# Reading a nanobody interface on sporulation initiation phosphotransferase F

The surface our nanobody covers lies toward the C-terminal end of its target, sporulation initiation phosphotransferase F from Burkholderiaceae. It takes in a strand with an accessible backbone edge, the last helix and several neighbouring loops. Nothing here was measured in a lab: the structures and the outcomes alike are computed.

The target sequence is: MTKRVLIADDDDDALSCLANLLTGLGHQVAQASSGVQALDVARQFAPEVVILDLGMSPMDGLSAARALRALPEGPAMLLVALTGWGQPQHHAMTQEAGFDIHLVKPVSIDQLGFILSMTQP

The starting nanobody is: QVQLVESGGGLVQAGDSLRLACAASGISPSSLIVGWFRQAPGKEREYIARILGPGDAAYYADSVKGRYTISRDNAKNTAYLQMNSLKPEDTANYYCAAVPPFVSGDTSEALGYWGQGTQVTVSS

Numbering runs sequentially along each chain, with no antibody scheme. At the outset, the binder's CDR3 follows the target strand at H102 to V104, its CDR2 reaches target P75, A76 and D100, and its framework rests on the target's tail. Swaps always name binder residues, and each mutant is built on the working design, the best one so far.

## P101→T/F102→Y

In CDR3, P101 rests on target H91 and makes a backbone hydrogen bond with target H102. F102 lies against target G86, H91, H102 and V104. How does this mutant stack up against the starting design on predicted binding?

It comes out ahead and becomes the working design. T101 gives up the H91 contact but keeps the backbone bond. Y102 holds the ring's contacts and adds a hydrogen bond to the backbone of target G86. That anchor plausibly helps, though the swaps are not tested apart.

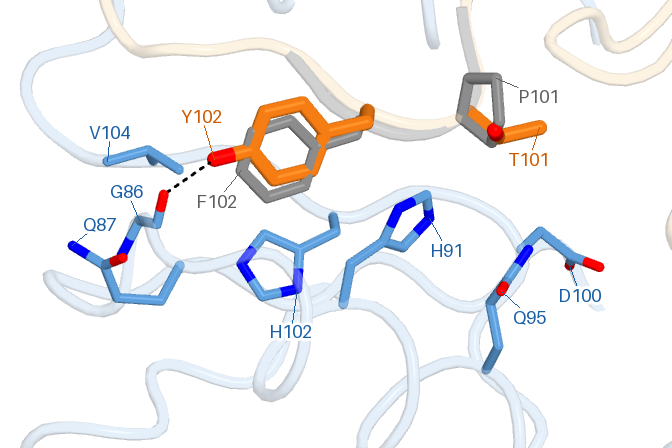
P101→T/F102→Y near target G86, H91, H102 and V104, with old side chains gray, new ones orange and target residues blue. The close-ups each come from a single predicted structure, whose polar contacts are dashed; only those that persist from model to model count as bonds in the text.

## A98→P

A98, at the base of CDR3, only grazes target F114. Would you expect proline here to help the binder engage?

No, it should hinder engagement, and the mutant finds no reliable placement on the target. Proline lacks a backbone NH and restricts the chain, which may distort the foot of the loop.

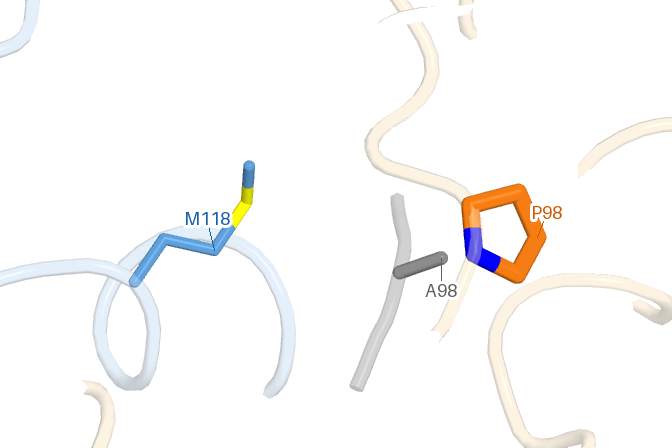
A98→P beside target M118.

## V34→F

V34 in CDR1 just brushes target M118. Would a phenylalanine be expected to raise or lower binding?

Neither; binding likely stays about where it is, and we keep valine. The larger ring still only brushes M118, so its extra surface apparently goes unused.

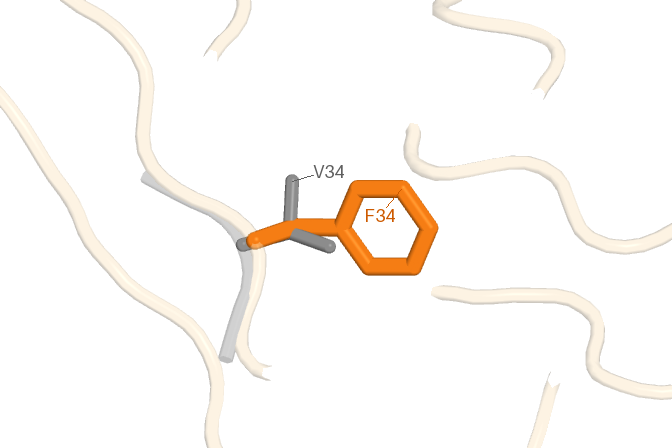
V34→F, with no target residue close enough to draw.

## T107→V/G112→P

In CDR3, T107 sits against target P106, V107 and S108, while G112 skims target F114. Is it true that this mutant and the working design are predicted to bind about equally?

False; the mutant is predicted to bind worse. P112 now presses on target F114, as does binder F37, but the new valine hardly reaches target P106 and S108. Binder Y47, Y102 and L111 also lose their contacts with target Q120, V104 and I115, respectively. Such scattered changes suggest that the pair shifts how the binder sits.

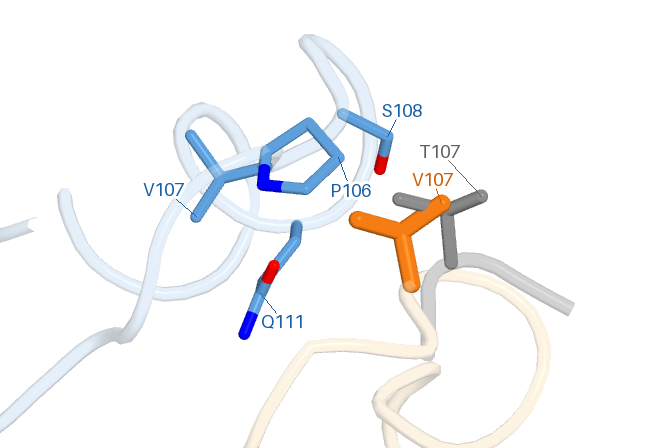
T107→V beside target P106, V107, S108 and Q111.

## G105→Y

G105 in CDR3 passes lightly over target V104, K105 and P106. Is a tyrosine mutant predicted to bind better, worse or the same?

Worse. Y105 only grazes target V104 and P106. Binder S104 gains target V104 and binder L111 gains target D110, while binder T107 leaves target P106 to S108. The ring may be too bulky for this stretch of loop.

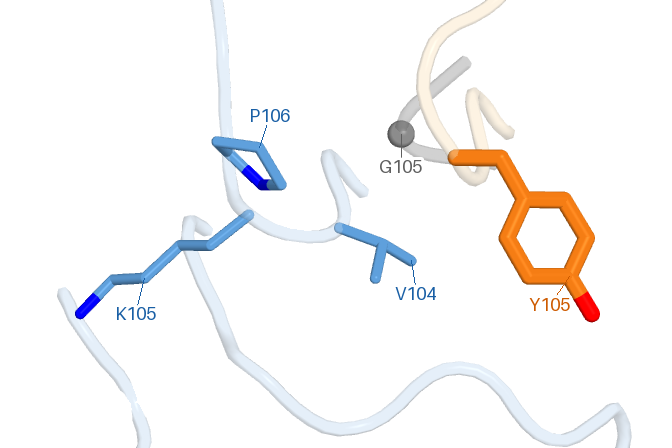
G105→Y beside target V104, K105 and P106.

## L52→E/T101→V

L52 in CDR2 leans on target D100, and T101 in CDR3 bonds backbone to backbone with target H102. Where does this mutant stand against the working design on predicted binding?

Far behind, with no dependable bound arrangement. Glutamate would put a negative charge next to an aspartate, so repulsion is a reasonable guess. Valine also removes threonine's hydroxyl, and we cannot divide the blame.

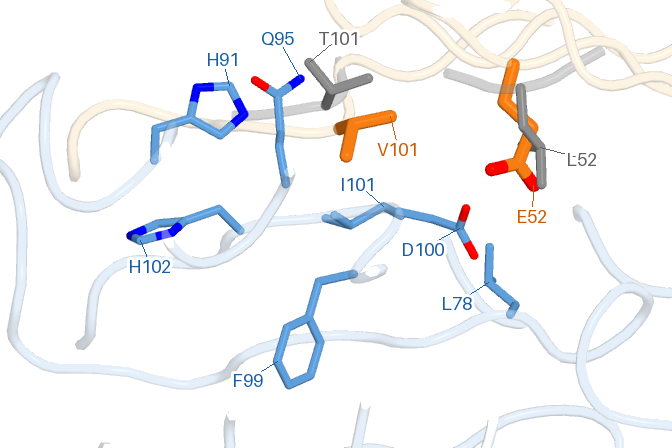
L52→E/T101→V laid onto the earlier design's pose, near target H91, D100, I101 and H102.

## Y113→W

Y113, at the end of CDR3, has only a glancing contact with target F114. Should tryptophan improve engagement?

No, predicted engagement seems unaffected, and tyrosine stays. W113 reaches F114 no better, suggesting that a bigger ring has little to gain at this edge.

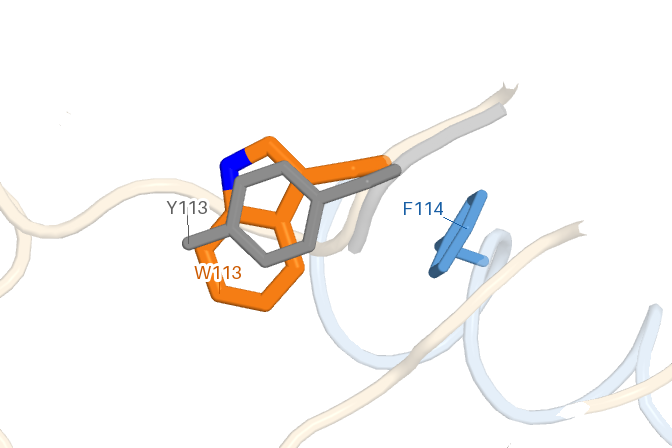
Y113→W near target F114.

## G105→F

We return to G105 and its light touch on target V104, K105 and P106. Relative to the working design, would phenylalanine be expected to raise or lower binding?

Lower it, most likely. F105 settles against target P106, V107, S108 and Q111, while binder T107 loses the first three. Both aromatics tried here fare worse, which points to bulk more than to tyrosine's hydroxyl. A side chain can make new contacts and still be a poor fit.

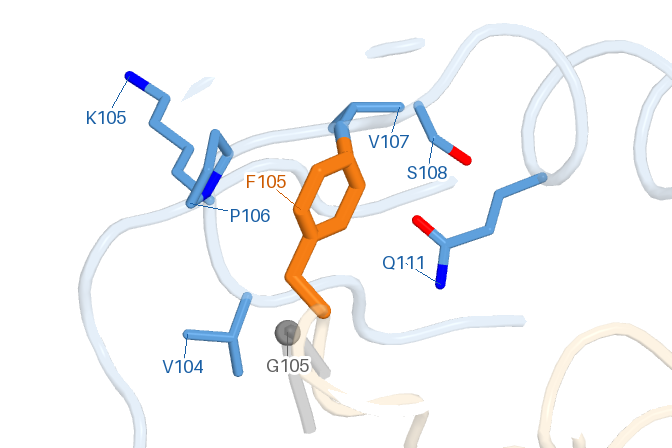
G105→F among target V104, K105, P106, V107, S108 and Q111.

## V103→A/S104→G/L111→F

All three are in CDR3. V103 makes backbone hydrogen bonds with target H102 and V104 and touches target L103. S104 skims target V104, and L111 lies on target Q111 and I115. Suppose someone says predicted binding stays about equal: true or false?

False; the mutant is predicted to bind better, and all three swaps carry forward. A103 keeps both backbone bonds but releases target L103, and G104 still only skims the target. F111 spans target L103, Q111, F114 and I115. The ring may fill this largely hydrophobic patch between strand and helix while smaller neighbours make room, but no swap can claim the gain alone.

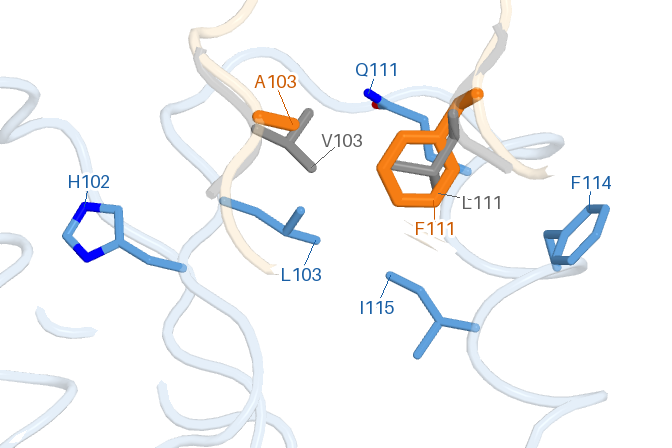
V103→A/L111→F beside target H102, L103, Q111, F114 and I115.

## Y59→T/A97→I/T101→S

Y59 in CDR2 lies over target P75 and A76 and hydrogen-bonds to the P75 backbone. In CDR3, A97 touches target F114 and T101 pairs with the backbone of target H102. Is predicted binding better, worse or the same?

Worse. T59 reaches only target A76, S101 keeps its backbone bond, and I97 adds target M118, as does binder I33. Binder F37, Y47 and F111 lose target S117, M118 and L103, respectively. Losing the tyrosine's reach, or crowding the helix with isoleucine, could explain the decline.

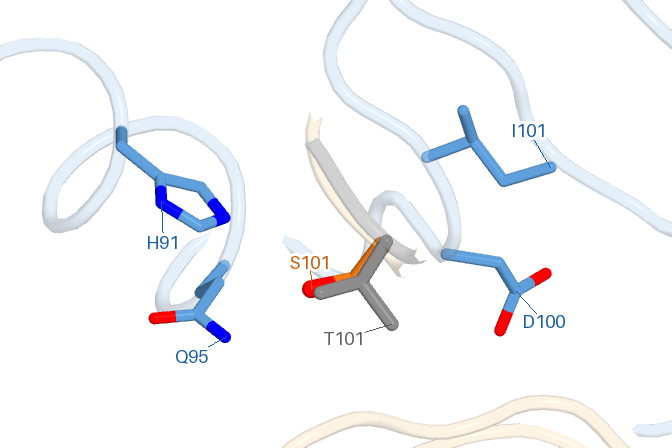
T101→S near target H91, Q95, D100 and I101.

## A98→N/P100→F/G104→L

These CDR3 residues all make marginal contacts: A98 with target F114 and M118, P100 with target I101, and G104 with target V104. How does this mutant stack up on predicted binding?

Far behind the working design, with no convincing placement on the target. Every swap adds bulk, so together they may disrupt the loop's shape. Both mutants that replace A98 lose their placement, though this one cannot isolate the cause.

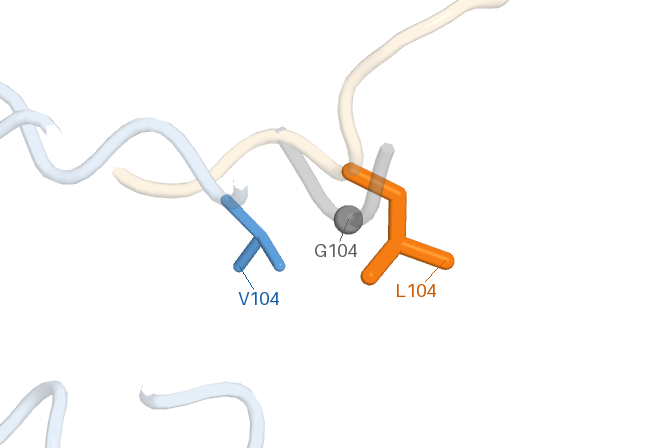
G104→L beside target V104.

## R50→T/Y102→I

R50 in CDR2 hydrogen-bonds to the backbone of target A76. Y102 in CDR3 bonds to the backbone of target G86 and lies against target H91, H102 and V104. Would you expect this pair to help engagement?

No, it should hinder it badly. T50 bonds to the backbone of target M118 instead, and I102 retains only target H91 and H102. A new backbone bond between binder G105 and target P106 does not compensate. The shorter side chains probably cannot reach the two original anchors.

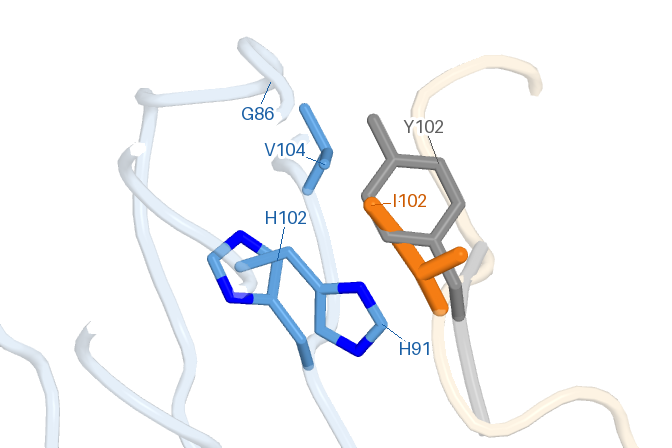
Y102→I near target G86, H91, H102 and V104.

## L52→T

L52 in CDR2 still leans on target D100. Would threonine be expected to raise or lower binding?

Raise it, most likely, so T52 joins the working design. It makes no lasting contact with the target, so no new interaction explains the gain. Perhaps the aspartate prefers a small, neutral, polar neighbour to either greasy leucine or charged glutamate.

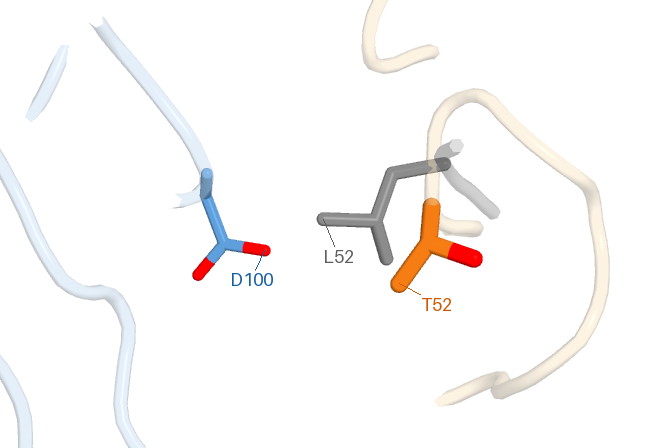
L52→T near target D100.

## A97→F/Y113→S

At opposite ends of CDR3, A97 rests on target F114 and Y113 grazes it. True or false: this mutant is predicted to bind about as well as the working design?

False; it is predicted to bind far worse. F97 contacts target F114 and M118, and S113 still grazes F114, so the contacts do not account for the drop. Both mutants that enlarge A97 fall behind, hinting at limited space, although removing the tyrosine could also unsettle the loop.

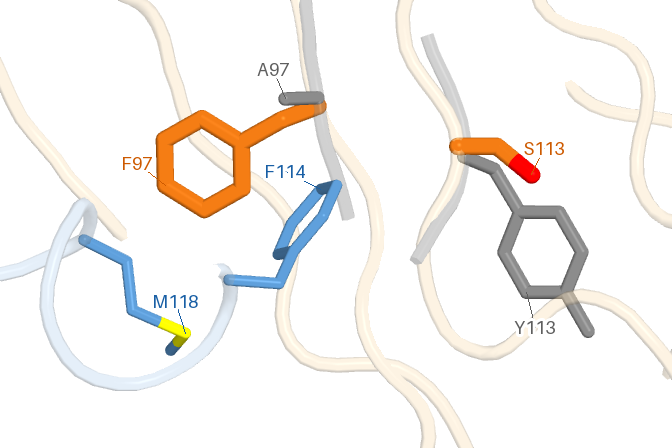
A97→F/Y113→S near target F114 and M118.

## R50→I/F111→L

R50 in CDR2 now hydrogen-bonds to the backbones of target A76 and M118. F111 in CDR3 lies on target L103, Q111 and I115. Does the prediction come out better, worse or the same?

Far worse, and no bound arrangement can be trusted. Isoleucine's side chain cannot donate hydrogen bonds, and leucine offers less surface than phenylalanine. Earlier designs docked with L111, so suspicion leans toward the lost arginine, although R50 is never changed alone.

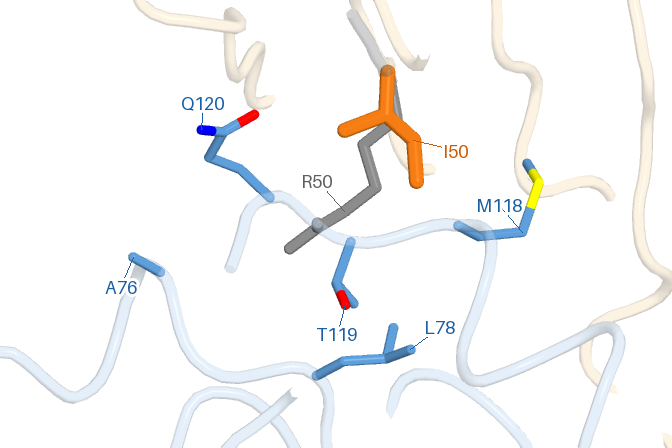
R50→I laid onto the earlier design's pose, near target A76, L78, M118, T119 and Q120.

## P100→R/G105→A

In CDR3, P100 brushes target I101, and G105 at this point makes a backbone hydrogen bond with target V104. How does this mutant compare with the working design on predicted binding?

It moves ahead, and both swaps are kept. R100 still only brushes target I101, which binder F111 now contacts. A105 rests against target V104 in place of the backbone bond. A methyl group may fit where rings do not, though the arginine could equally supply the gain. Binder T107 again leaves target P106 to S108, so that loss alone seems not to explain the aromatic mutants.

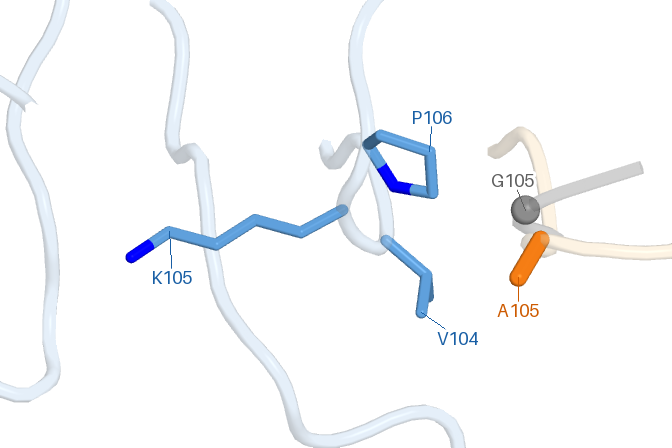
G105→A beside target V104, K105 and P106.

## L32→Y

L32 in CDR1 has no persistent contact with the target. Would you expect tyrosine to help the binder engage?

Yes, it should help, and Y32 is kept. It makes no persistent contact either, but binder R50 now also lies against target M118. The effect may be indirect, through the positioning of the loops; the contacts do not settle it.

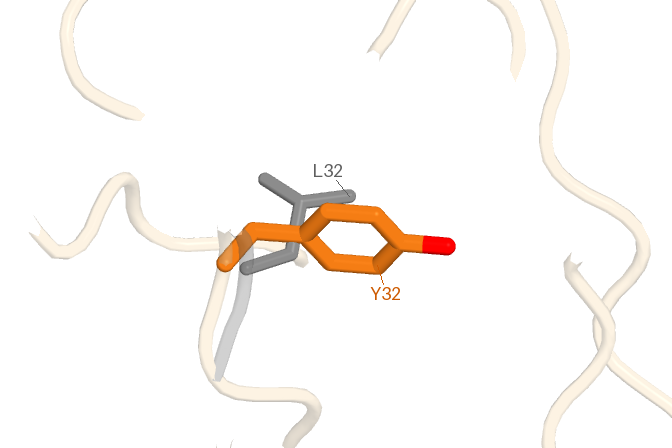
L32→Y, with no target residue near enough to draw.

## The resulting design

The best design overall carries L32→Y/L52→T/P100→R/P101→T/F102→Y/V103→A/S104→G/G105→A/L111→F. It is predicted to bind far better than the starting nanobody, with a confidently modelled interface.

Its sequence is: QVQLVESGGGLVQAGDSLRLACAASGISPSSYIVGWFRQAPGKEREYIARITGPGDAAYYADSVKGRYTISRDNAKNTAYLQMNSLKPEDTANYYCAAVRTYAGADTSEAFGYWGQGTQVTVSS

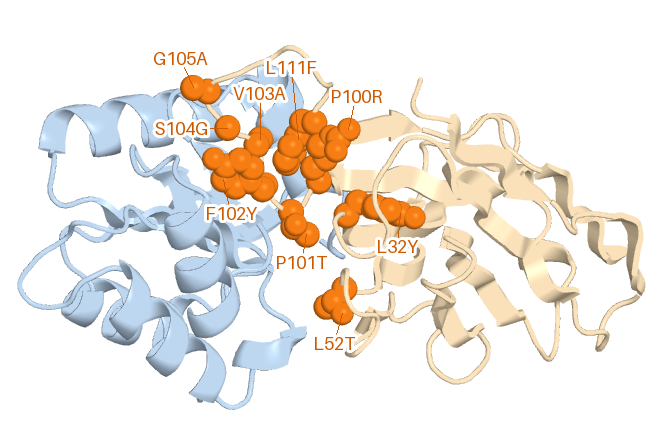
The whole final complex, with the target pale blue, the binder pale orange and the side chains that differ from the start as orange spheres.

## What this target wants from a binder

The predictions favor a CDR3 that pairs with the target strand, binder T101 and A103 making backbone bonds to target H102 and V104. Between them, they favor tyrosine at binder 102, whose ring covers target H91, H102 and V104 while it hydrogen-bonds to G86.

The target's hydrophobic patch appears to suit an aromatic at binder 111, set against target I101, L103, Q111, F114 and I115. Binder V99, W114, F37 and Y47 extend the cover from target F114 to the tail, where binder D62 hydrogen-bonds to target Q120. In CDR2, the favored designs keep long hydrogen-bond donors: R50 for the backbones of target A76 and M118, and Y59 for that of P75. Much of this rests on grouped swaps or modelled contacts, whereas threonine at binder 52 and tyrosine at binder 32 each improve the prediction alone.

The predictions argue most directly against proline at binder 98 and aromatic rings at binder 105. More tentatively, they disfavor bulk at binder 97 and 104, proline at binder 112, an acid facing target D100, and shortening R50, Y59 or Y102.